Scientist: The target is threonine synthase, with this sequence: MWKGLLAEYKEFLPITEKTPSLTLHEGNTPLVLLENLSKRWGVTIYGKIEGANPTGSFKDRGMVMAVAKAKEAGSGAIICASTGNTSASAAAYAARAGLSCIVIIPNGKIAYGKLAQAVMYGAEIISIDGNFDHALQIVRKLSGSSPITLVNSVNPYRIEGQKTAAFEILEKRRIF

The starting minibinder is: MISYFDEIKEGDIVVVPASTEDDDIVLVVKVDKGKNAKKLVEKIIEDEIFSKDIEEPKELLRR

This is the structural model for those sequences.
């Protein structure tokens, strides 16, 4: 019955009647008591298992909101500069939303795990000479002049979606 | 991130995104209201993650 973050937390998110009902059933991640750490420190410590999200990380919480708003705004593509969890999450949600996904990376190490995951979801990988700052400059330039939405952490909708982790913890506080 | 929860009425709940690589676990620390939760959580992270050179925070699930 879990409908994903946008549907479940609609009243607390910047969702309008034009915001698509985008989901990969992200969120609702387990909250696990860390008994040894709790005893060691004399306080109650839980681990919230964000690895259970669809692409394996916390990034899915922000990305579902950012990509839904990109589609609402009429973008045909999203873009990010990342070799990690951001690129994997962006690619999956873009594919789900029917948007193209462009990932700009600096030349250097061959990407592992997460970049391969982005390719499997259909992302277009563009490698450039330079460092991460140069890649981000290109991402900002392209998103500023085209119907392409930047989904790196500067996108304010990332923070809105990330709040849902806190909402879930508050709902389970009876367990505390 | 931690400050998001300093205002919770039934004791402070501190949420720390502990992962720098995989973002696969978030630490949730419940402390009594009025304690300096930020310093306590920073010390927990330093002593349990950084001092032990843990790169995958989900290793904290091992008891």
């Amino acid at each position: 019955m879990w409908k994903g973050l946008l549907a479940e937390y609609k009243e607390f998110l910047p969702i309008t009647e034009k915001t698509p009902s985008l989901t990969l059933h992200e969120g609702n991640t387990p909250l696990v008591l860390l008994e040894n750490l709790s005893k060691r420190w004399g306080v109650t410590i839980y681990g919230k298992i964000e690895g259970a999200n669809p692409t394996g990380s916390f990034k899915d919480r922000g990305m579902v909101m950012a990509v839904a708003k990109a589609k609402e705004a009429g973008s045909g593509a999203i873009i990010c500069a990342s070799t990690g969890n951001t690129s994997a999450s962006a690619a999956a949600y873009a594919a789900r939303a029917g948007l193209s996904c462009i990932v700009i990376i600096p030349n250097g190490k061959i990407a592992y795990g997460k970049l391969a995951q982005a390719v499997m979801y259909g992302a277009e990988i563009i490698s450039i000479d330079g460092n991460f700052d140069h890649a981000l400059q290109i991402v900002r330039k392209l998103s500023g002049s085209s119907p392409i939405t930047l989904v790196n952490s500067v996108n304010p909708y990332r923070i809105e979606g990330q709040k849902t982790a806190a909402f879930e913890i508050l709902e389970k506080r009876r367990i505390f | 991130m931690i400050s998001y929860f300093d205002e919770i009425k039934e004791g402070d709940i501190v949420v720390v995104p502990a992962s720098t690589e995989d973002d696969d676990i978030v630490l949730v620390v419940k402390v009594d209201k009025g304690k300096n939760a930020k310093k306590l959580v920073e010390k927990i992270i330093e002593d349990e993650i950084f001092s032990k050179d843990i790169e995958e925070p989900k290793e904290l699930l091992r008891r």

Colleague: All the structures and outcomes here are computed by a structural model, so they are plausible but have not been measured.

Scientist: What happens with Y4F and D24N? Binder Y4 has no steady target contact, while D24 makes backbone hydrogen bonds with target E50 and G51.

Colleague: The variant comes out behind in the prediction. N24 keeps those bonds and F4 stays uninvolved, but the binder shifts, losing contacts with target N85, F58 and I49. The contacts don't reveal which change moves it.

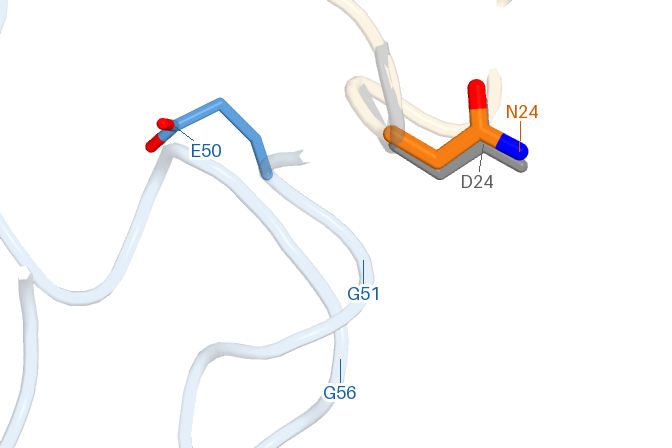
D24N near target E50, G51 and G56, with the old side chain gray, the new one orange and target residues blue. Only one of the repeated predictions is pictured each time, with dashes for its possible hydrogen bonds; the text follows the consensus of the predictions, so the two can differ.

Scientist: How about S19E, I25V and V26I? S19 is away from the interface. In the binder's third strand, I25 rests against target G47 and I49, and V26 pairs with the target's K48 backbone while touching E50 and F58.

Colleague: The prediction is essentially level, so the parent sequence stays. In a shifted pose, I26 keeps valine's contacts, the shorter V25 loses target I49, and E19 reaches target F58. Gains and losses may cancel.

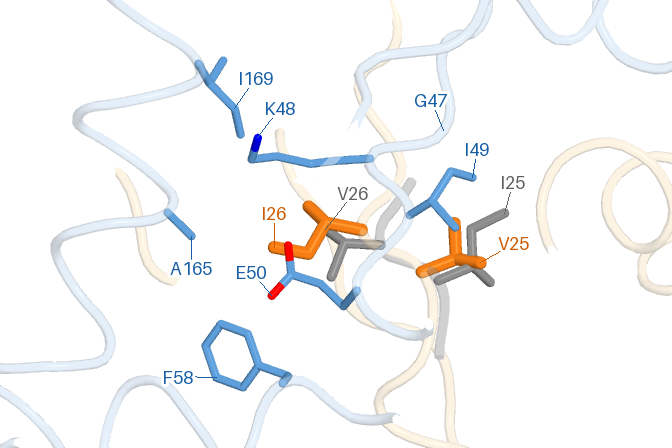
V26I and I25V beside target G47, K48, I49, E50 and F58.

Scientist: And E10F with K43L? E10, in the first strand, has no regular partner, and K43, in the first helix, lies against target W41.

Colleague: That pair is computed to be strongly unfavorable, and the model cannot place the binder reliably. Both changes add hydrophobic surface, but without a trustworthy structure neither can be singled out.

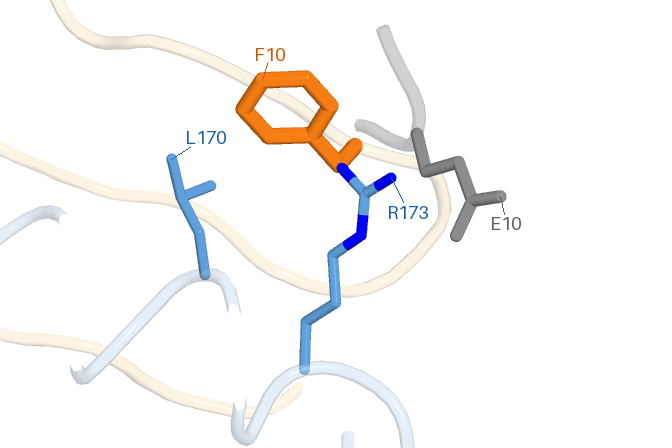
E10F laid onto the parent's pose, near target L170 and R173.

Scientist: Take D23S and V28N. Loop residue D23 meets target F58 through backbone and packing, forms a salt bridge with K59 and hydrogen-bonds to N85. V28 pairs with the target's Y46 backbone and contacts L31 and I169.

Colleague: They come out far behind, with no dependable binding pose predicted. Serine cannot make the salt bridge, and asparagine suits a strand less well than valine, so either could be responsible.

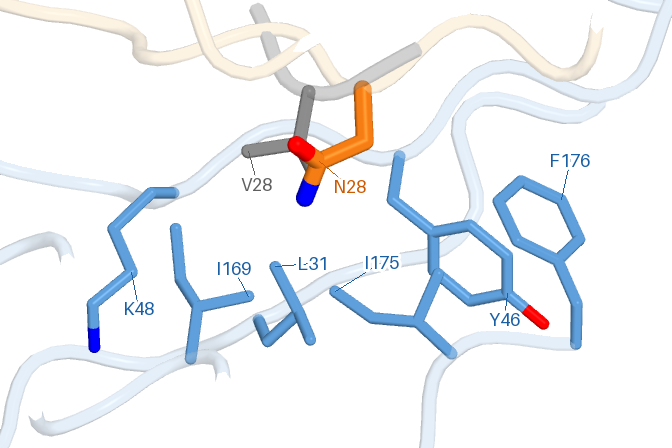
V28N among target L31, Y46, K48 and I169.

Scientist: What if D23, the partner of target K59, becomes histidine, along with L60I? L60 sits in the binder's last helix against target L37.

Colleague: D23H with L60I is computed to be unfavorable, and its placement is uncertain. Histidine also gives up the negative charge facing K59, which may matter, though isoleucine's lower helix preference could contribute.

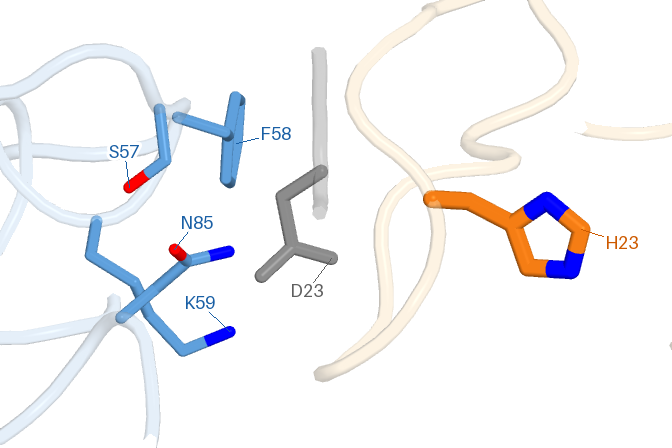
D23H near target S57, F58, K59 and N85.

Scientist: Consider K30F, D47E and R63H. K30 pairs with the target's T44 backbone and touches F176, D47 lies against target W41, and R63 contacts and hydrogen-bonds to target N36.

Colleague: This variant falls behind in the prediction. F30 keeps the backbone bond but trades target F176 for T44 and Y46, and E47 adds a salt bridge to target R40. However, H63 leaves N36, and binder D23 and I25 lose packing, which perhaps outweighs the gains.

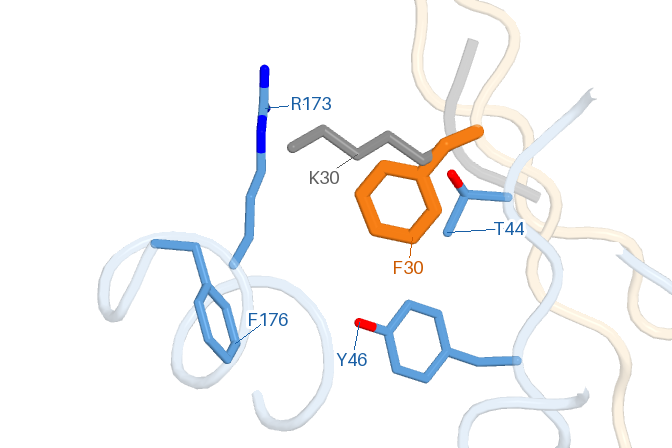
K30F beside target T44, Y46, R173 and F176.

Scientist: What about V28S, L40F and E48P? V28 is the strand residue against target L31 and I169, and L40 touches target W41 and V43. E48, in the second helix, contacts target L37, R40 and W41, with a salt bridge to R40.

Colleague: The combination is computed to be very unfavorable, leaving no credible pose. Serine removes a strand-favoring hydrophobic side chain, while proline removes a charge and can disrupt a helix. The extra bulk at position 40 is another possibility.

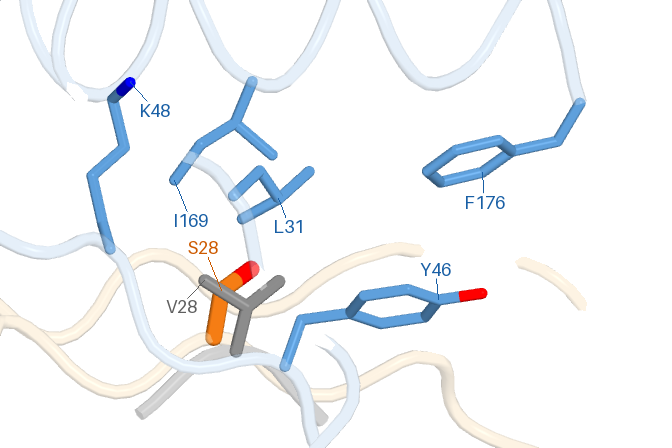
V28S near target L31, Y46, K48 and I169.

Scientist: Then L27Q, L40I and R63K? L27 only grazes target L34, I45 and Y46, L40 rests on target W41 and V43, and R63 meets target N36.

Colleague: The prediction puts them far behind and settles on no clear arrangement. Two changes are conservative, which casts suspicion on a polar glutamine in hydrophobic surroundings, but nothing isolates it.

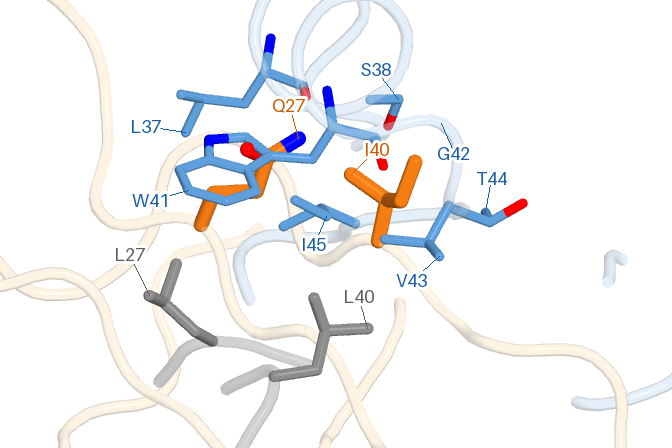
L27Q and L40I laid onto the parent's pose, near target L37, W41, V43 and I45.

Scientist: How do E21Q and I44Q fare? Binder E21 has a backbone hydrogen bond to target N85, and I44, in the first helix, nestles against target W41 and I45.

Colleague: They come out behind, with the predicted pose in doubt. A backbone bond shouldn't require glutamate, so losing isoleucine's fit against that hydrophobic patch seems the likelier cause.

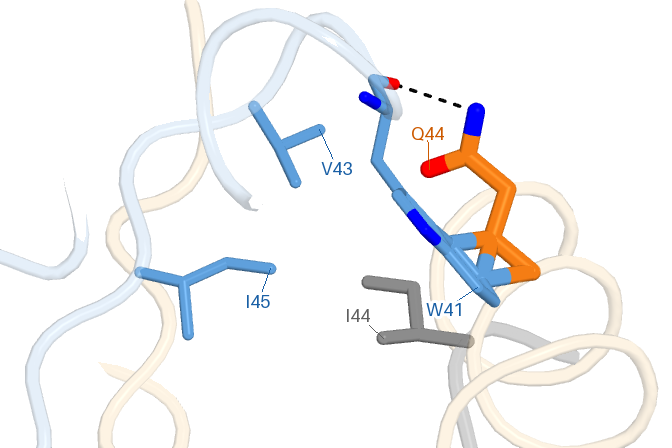
I44Q facing target W41, V43 and I45.

Scientist: Suppose that same I44, against target W41 and I45, becomes phenylalanine, and the lightly touching L27 becomes serine.

Colleague: I44F with L27S is computed to be unfavorable, again without a reliable pose. Position 44 may need isoleucine's shape as well as its hydrophobicity, or leucine 27 may matter more than its light contacts suggest.

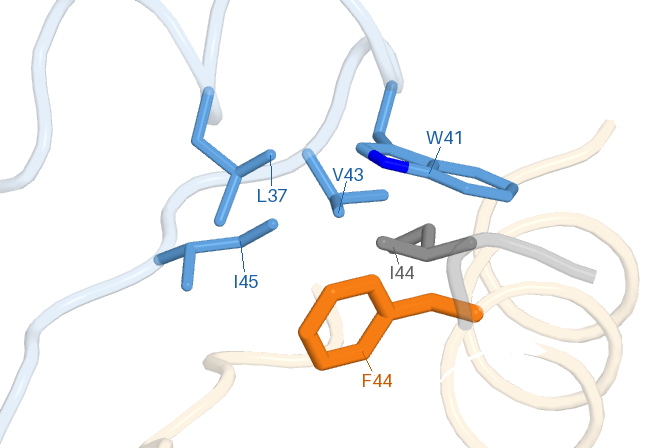
I44F near target L37, W41, V43 and I45.

Scientist: What do E10I, D24N and V29F do? E10 has no steady partner, D24 bonds to the target's E50 and G51 backbone, and V29 lies against target V43 and I45.

Colleague: They come out far ahead in the prediction, and this becomes the parent sequence. I10 reaches target R173 and F176, N24 keeps the backbone bonds, and F29 covers V43 and I45 with a larger side chain. Binder F5 gains target F58 and I8 gains A166 and I169, although V15, E21 and K43 each lose a contact. Broader hydrophobic burial probably helps, but no single change can take the credit. D24N and a hydrophobic residue at position 10 have both appeared in losing variants, so their companions or the exact shape may matter.

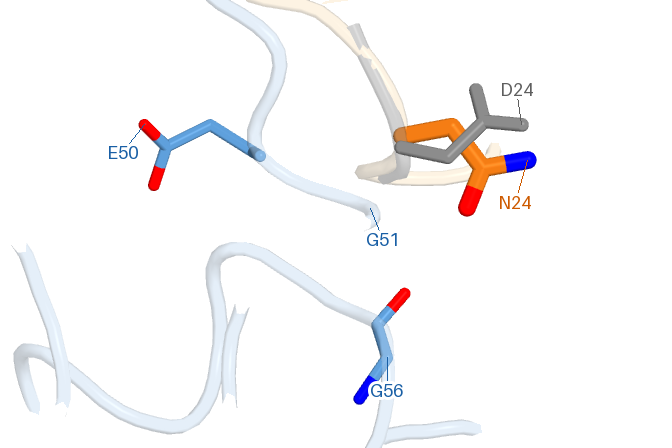
D24N beside target E50, G51 and G56.

Scientist: On that parent, what about S19E and I49L? S19 remains off the interface, while binder I49, in the second helix, now touches target W41.

Colleague: The pair is computed to be unfavorable. E19 reaches target F58, but L49 only skims target R40 and W41, and binder I8, D23 and R63 lose contacts. Leucine may fit W41 less snugly than isoleucine.

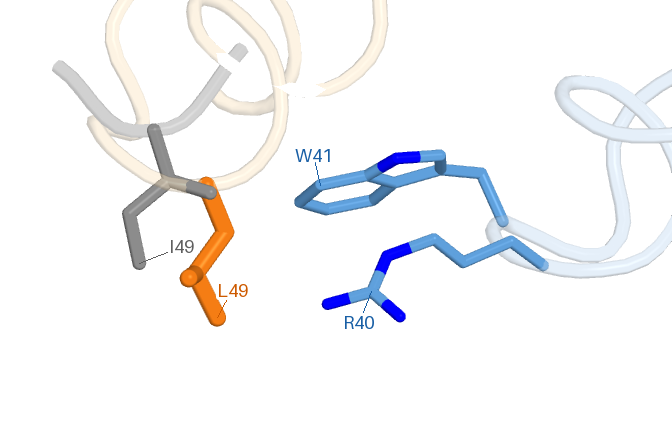
I49L near target R40 and W41.

Scientist: And V15L with K58E? V15, in the second strand, touches target F176, and binder K58, in the last helix, has no lasting target contact.

Colleague: This variant comes out ahead in the prediction, and both changes join the parent sequence. L15 stays on F176 and E58 remains off the interface, while binder I10, P17 and V28 each lose some packing. The contacts don't explain the gain.

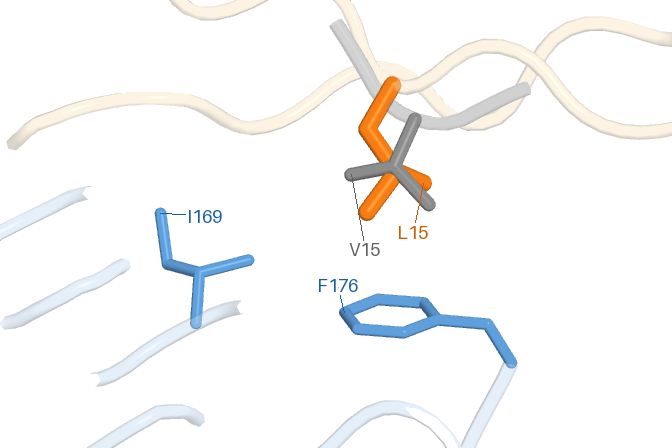
V15L beside target I169 and F176.

Scientist: What follows from L27M and V28M? In this parent, L27 lies against target I45, and V28 holds its backbone bond to target Y46.

Colleague: The result is computed to be strongly unfavorable, with no convincing pose. Methionine is hydrophobic, so polarity alone can't account for the losses involving these positions. The original shapes may keep this strand seated, although neither position is changed alone.

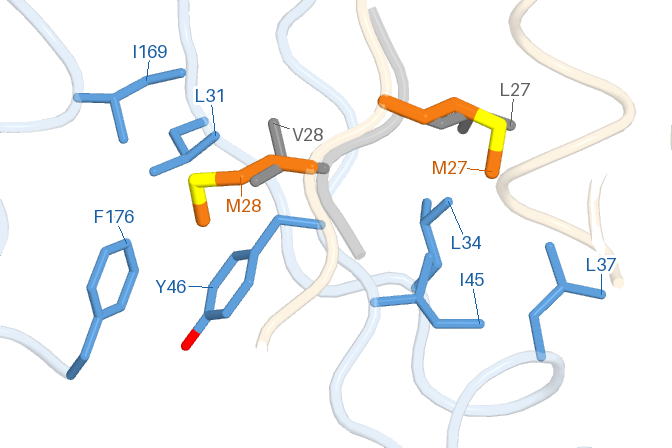
V28M and L27M among target L31, L34, I45, Y46 and I169.

Scientist: Next are I25V, I49L and D53E. I25 touches target G47 and I49, and the binder's own I49 touches target W41. D53, in the second helix, contacts target L37, forms a salt bridge with R40 and hydrogen-bonds to W41.

Colleague: They land far behind in the prediction. V25 retains only G47, L49 and E53 disengage, and binder Y4 and F5 lose contacts despite gains elsewhere. I25V was part of a level variant earlier, so the helix changes look more suspect. Glutamate keeps the charge but may be too long for this site.

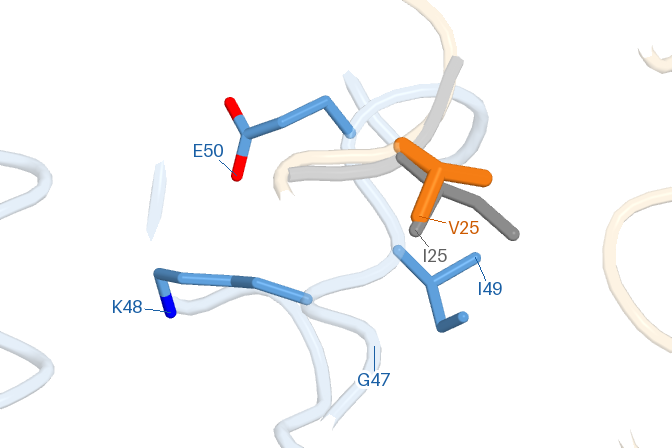
I25V beside target G47, K48, I49 and E50.

Scientist: What about V26A, V31F and I49V? V26 pairs with target K48 and touches F58, V31 brushes target V43, and binder I49 rests on target W41.

Colleague: That set is computed to be very unfavorable. F31 settles against V43, but A26 keeps only its backbone bond, V49 leaves W41, and binder Y4 and F5 come off target F58. Isoleucine retained the F58 contact at position 26, so alanine is probably too small.

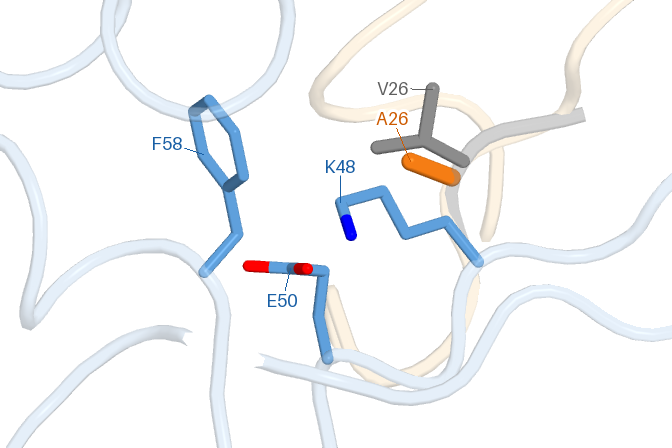
V26A near target K48, E50 and F58.

Scientist: And P17N with S19E? Neither of these second-strand residues steadily touches the target in this parent.

Colleague: They come out far behind, and the predicted placement is unreliable. Contacts offer no explanation. Since S19E appeared in a level variant, losing proline's constraint on the binder's shape is a possible cause.

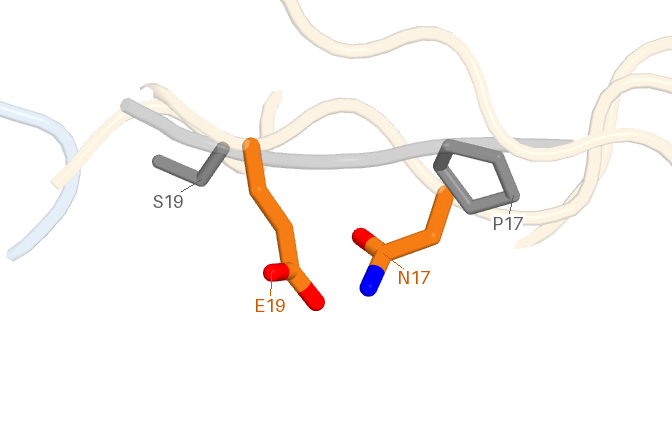
P17N and S19E laid onto the parent's pose, with no target residue close enough to draw.

Scientist: Which design is best overall?

Colleague: The one carrying E10I, V15L, D24N, V29F and K58E, which comes out far ahead of the start with a confidently predicted interface: MISYFDEIKIGDIVLVPASTEDDNIVLVFKVDKGKNAKKLVEKIIEDEIFSKDIEEPEELLRR

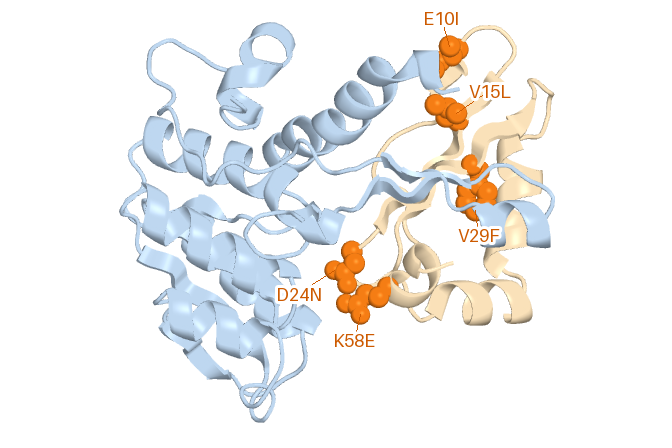
The final complex, with the target pale blue, the binder pale orange and the changed side chains as orange spheres.

Scientist: So what does this target want from a binder?

Colleague: The predictions favor backbone pairing from binder positions 24, 26, 28 and 30 along the target's T44 to G51 stretch, supported by hydrophobic I25, V26, L27, V28 and F29. They also favor hydrophobic cover on either side. Binder Y4 and F5 meet target F58, while F5, I8, I10, I13 and L15 spread over the target's A165 to F176 surface. Binder I44, I49, F50, I54 and L60 cover target W41 and L37. Short acidic side chains suit positions 23 and 53, facing target K59 and R40.

The predictions argue against polar residues or methionine at 27 and 28, shrinking 26, and replacing isoleucine at 44 or 49, either of those aspartates, or P17. Because the changes always come in groups, each of these preferences remains an inference.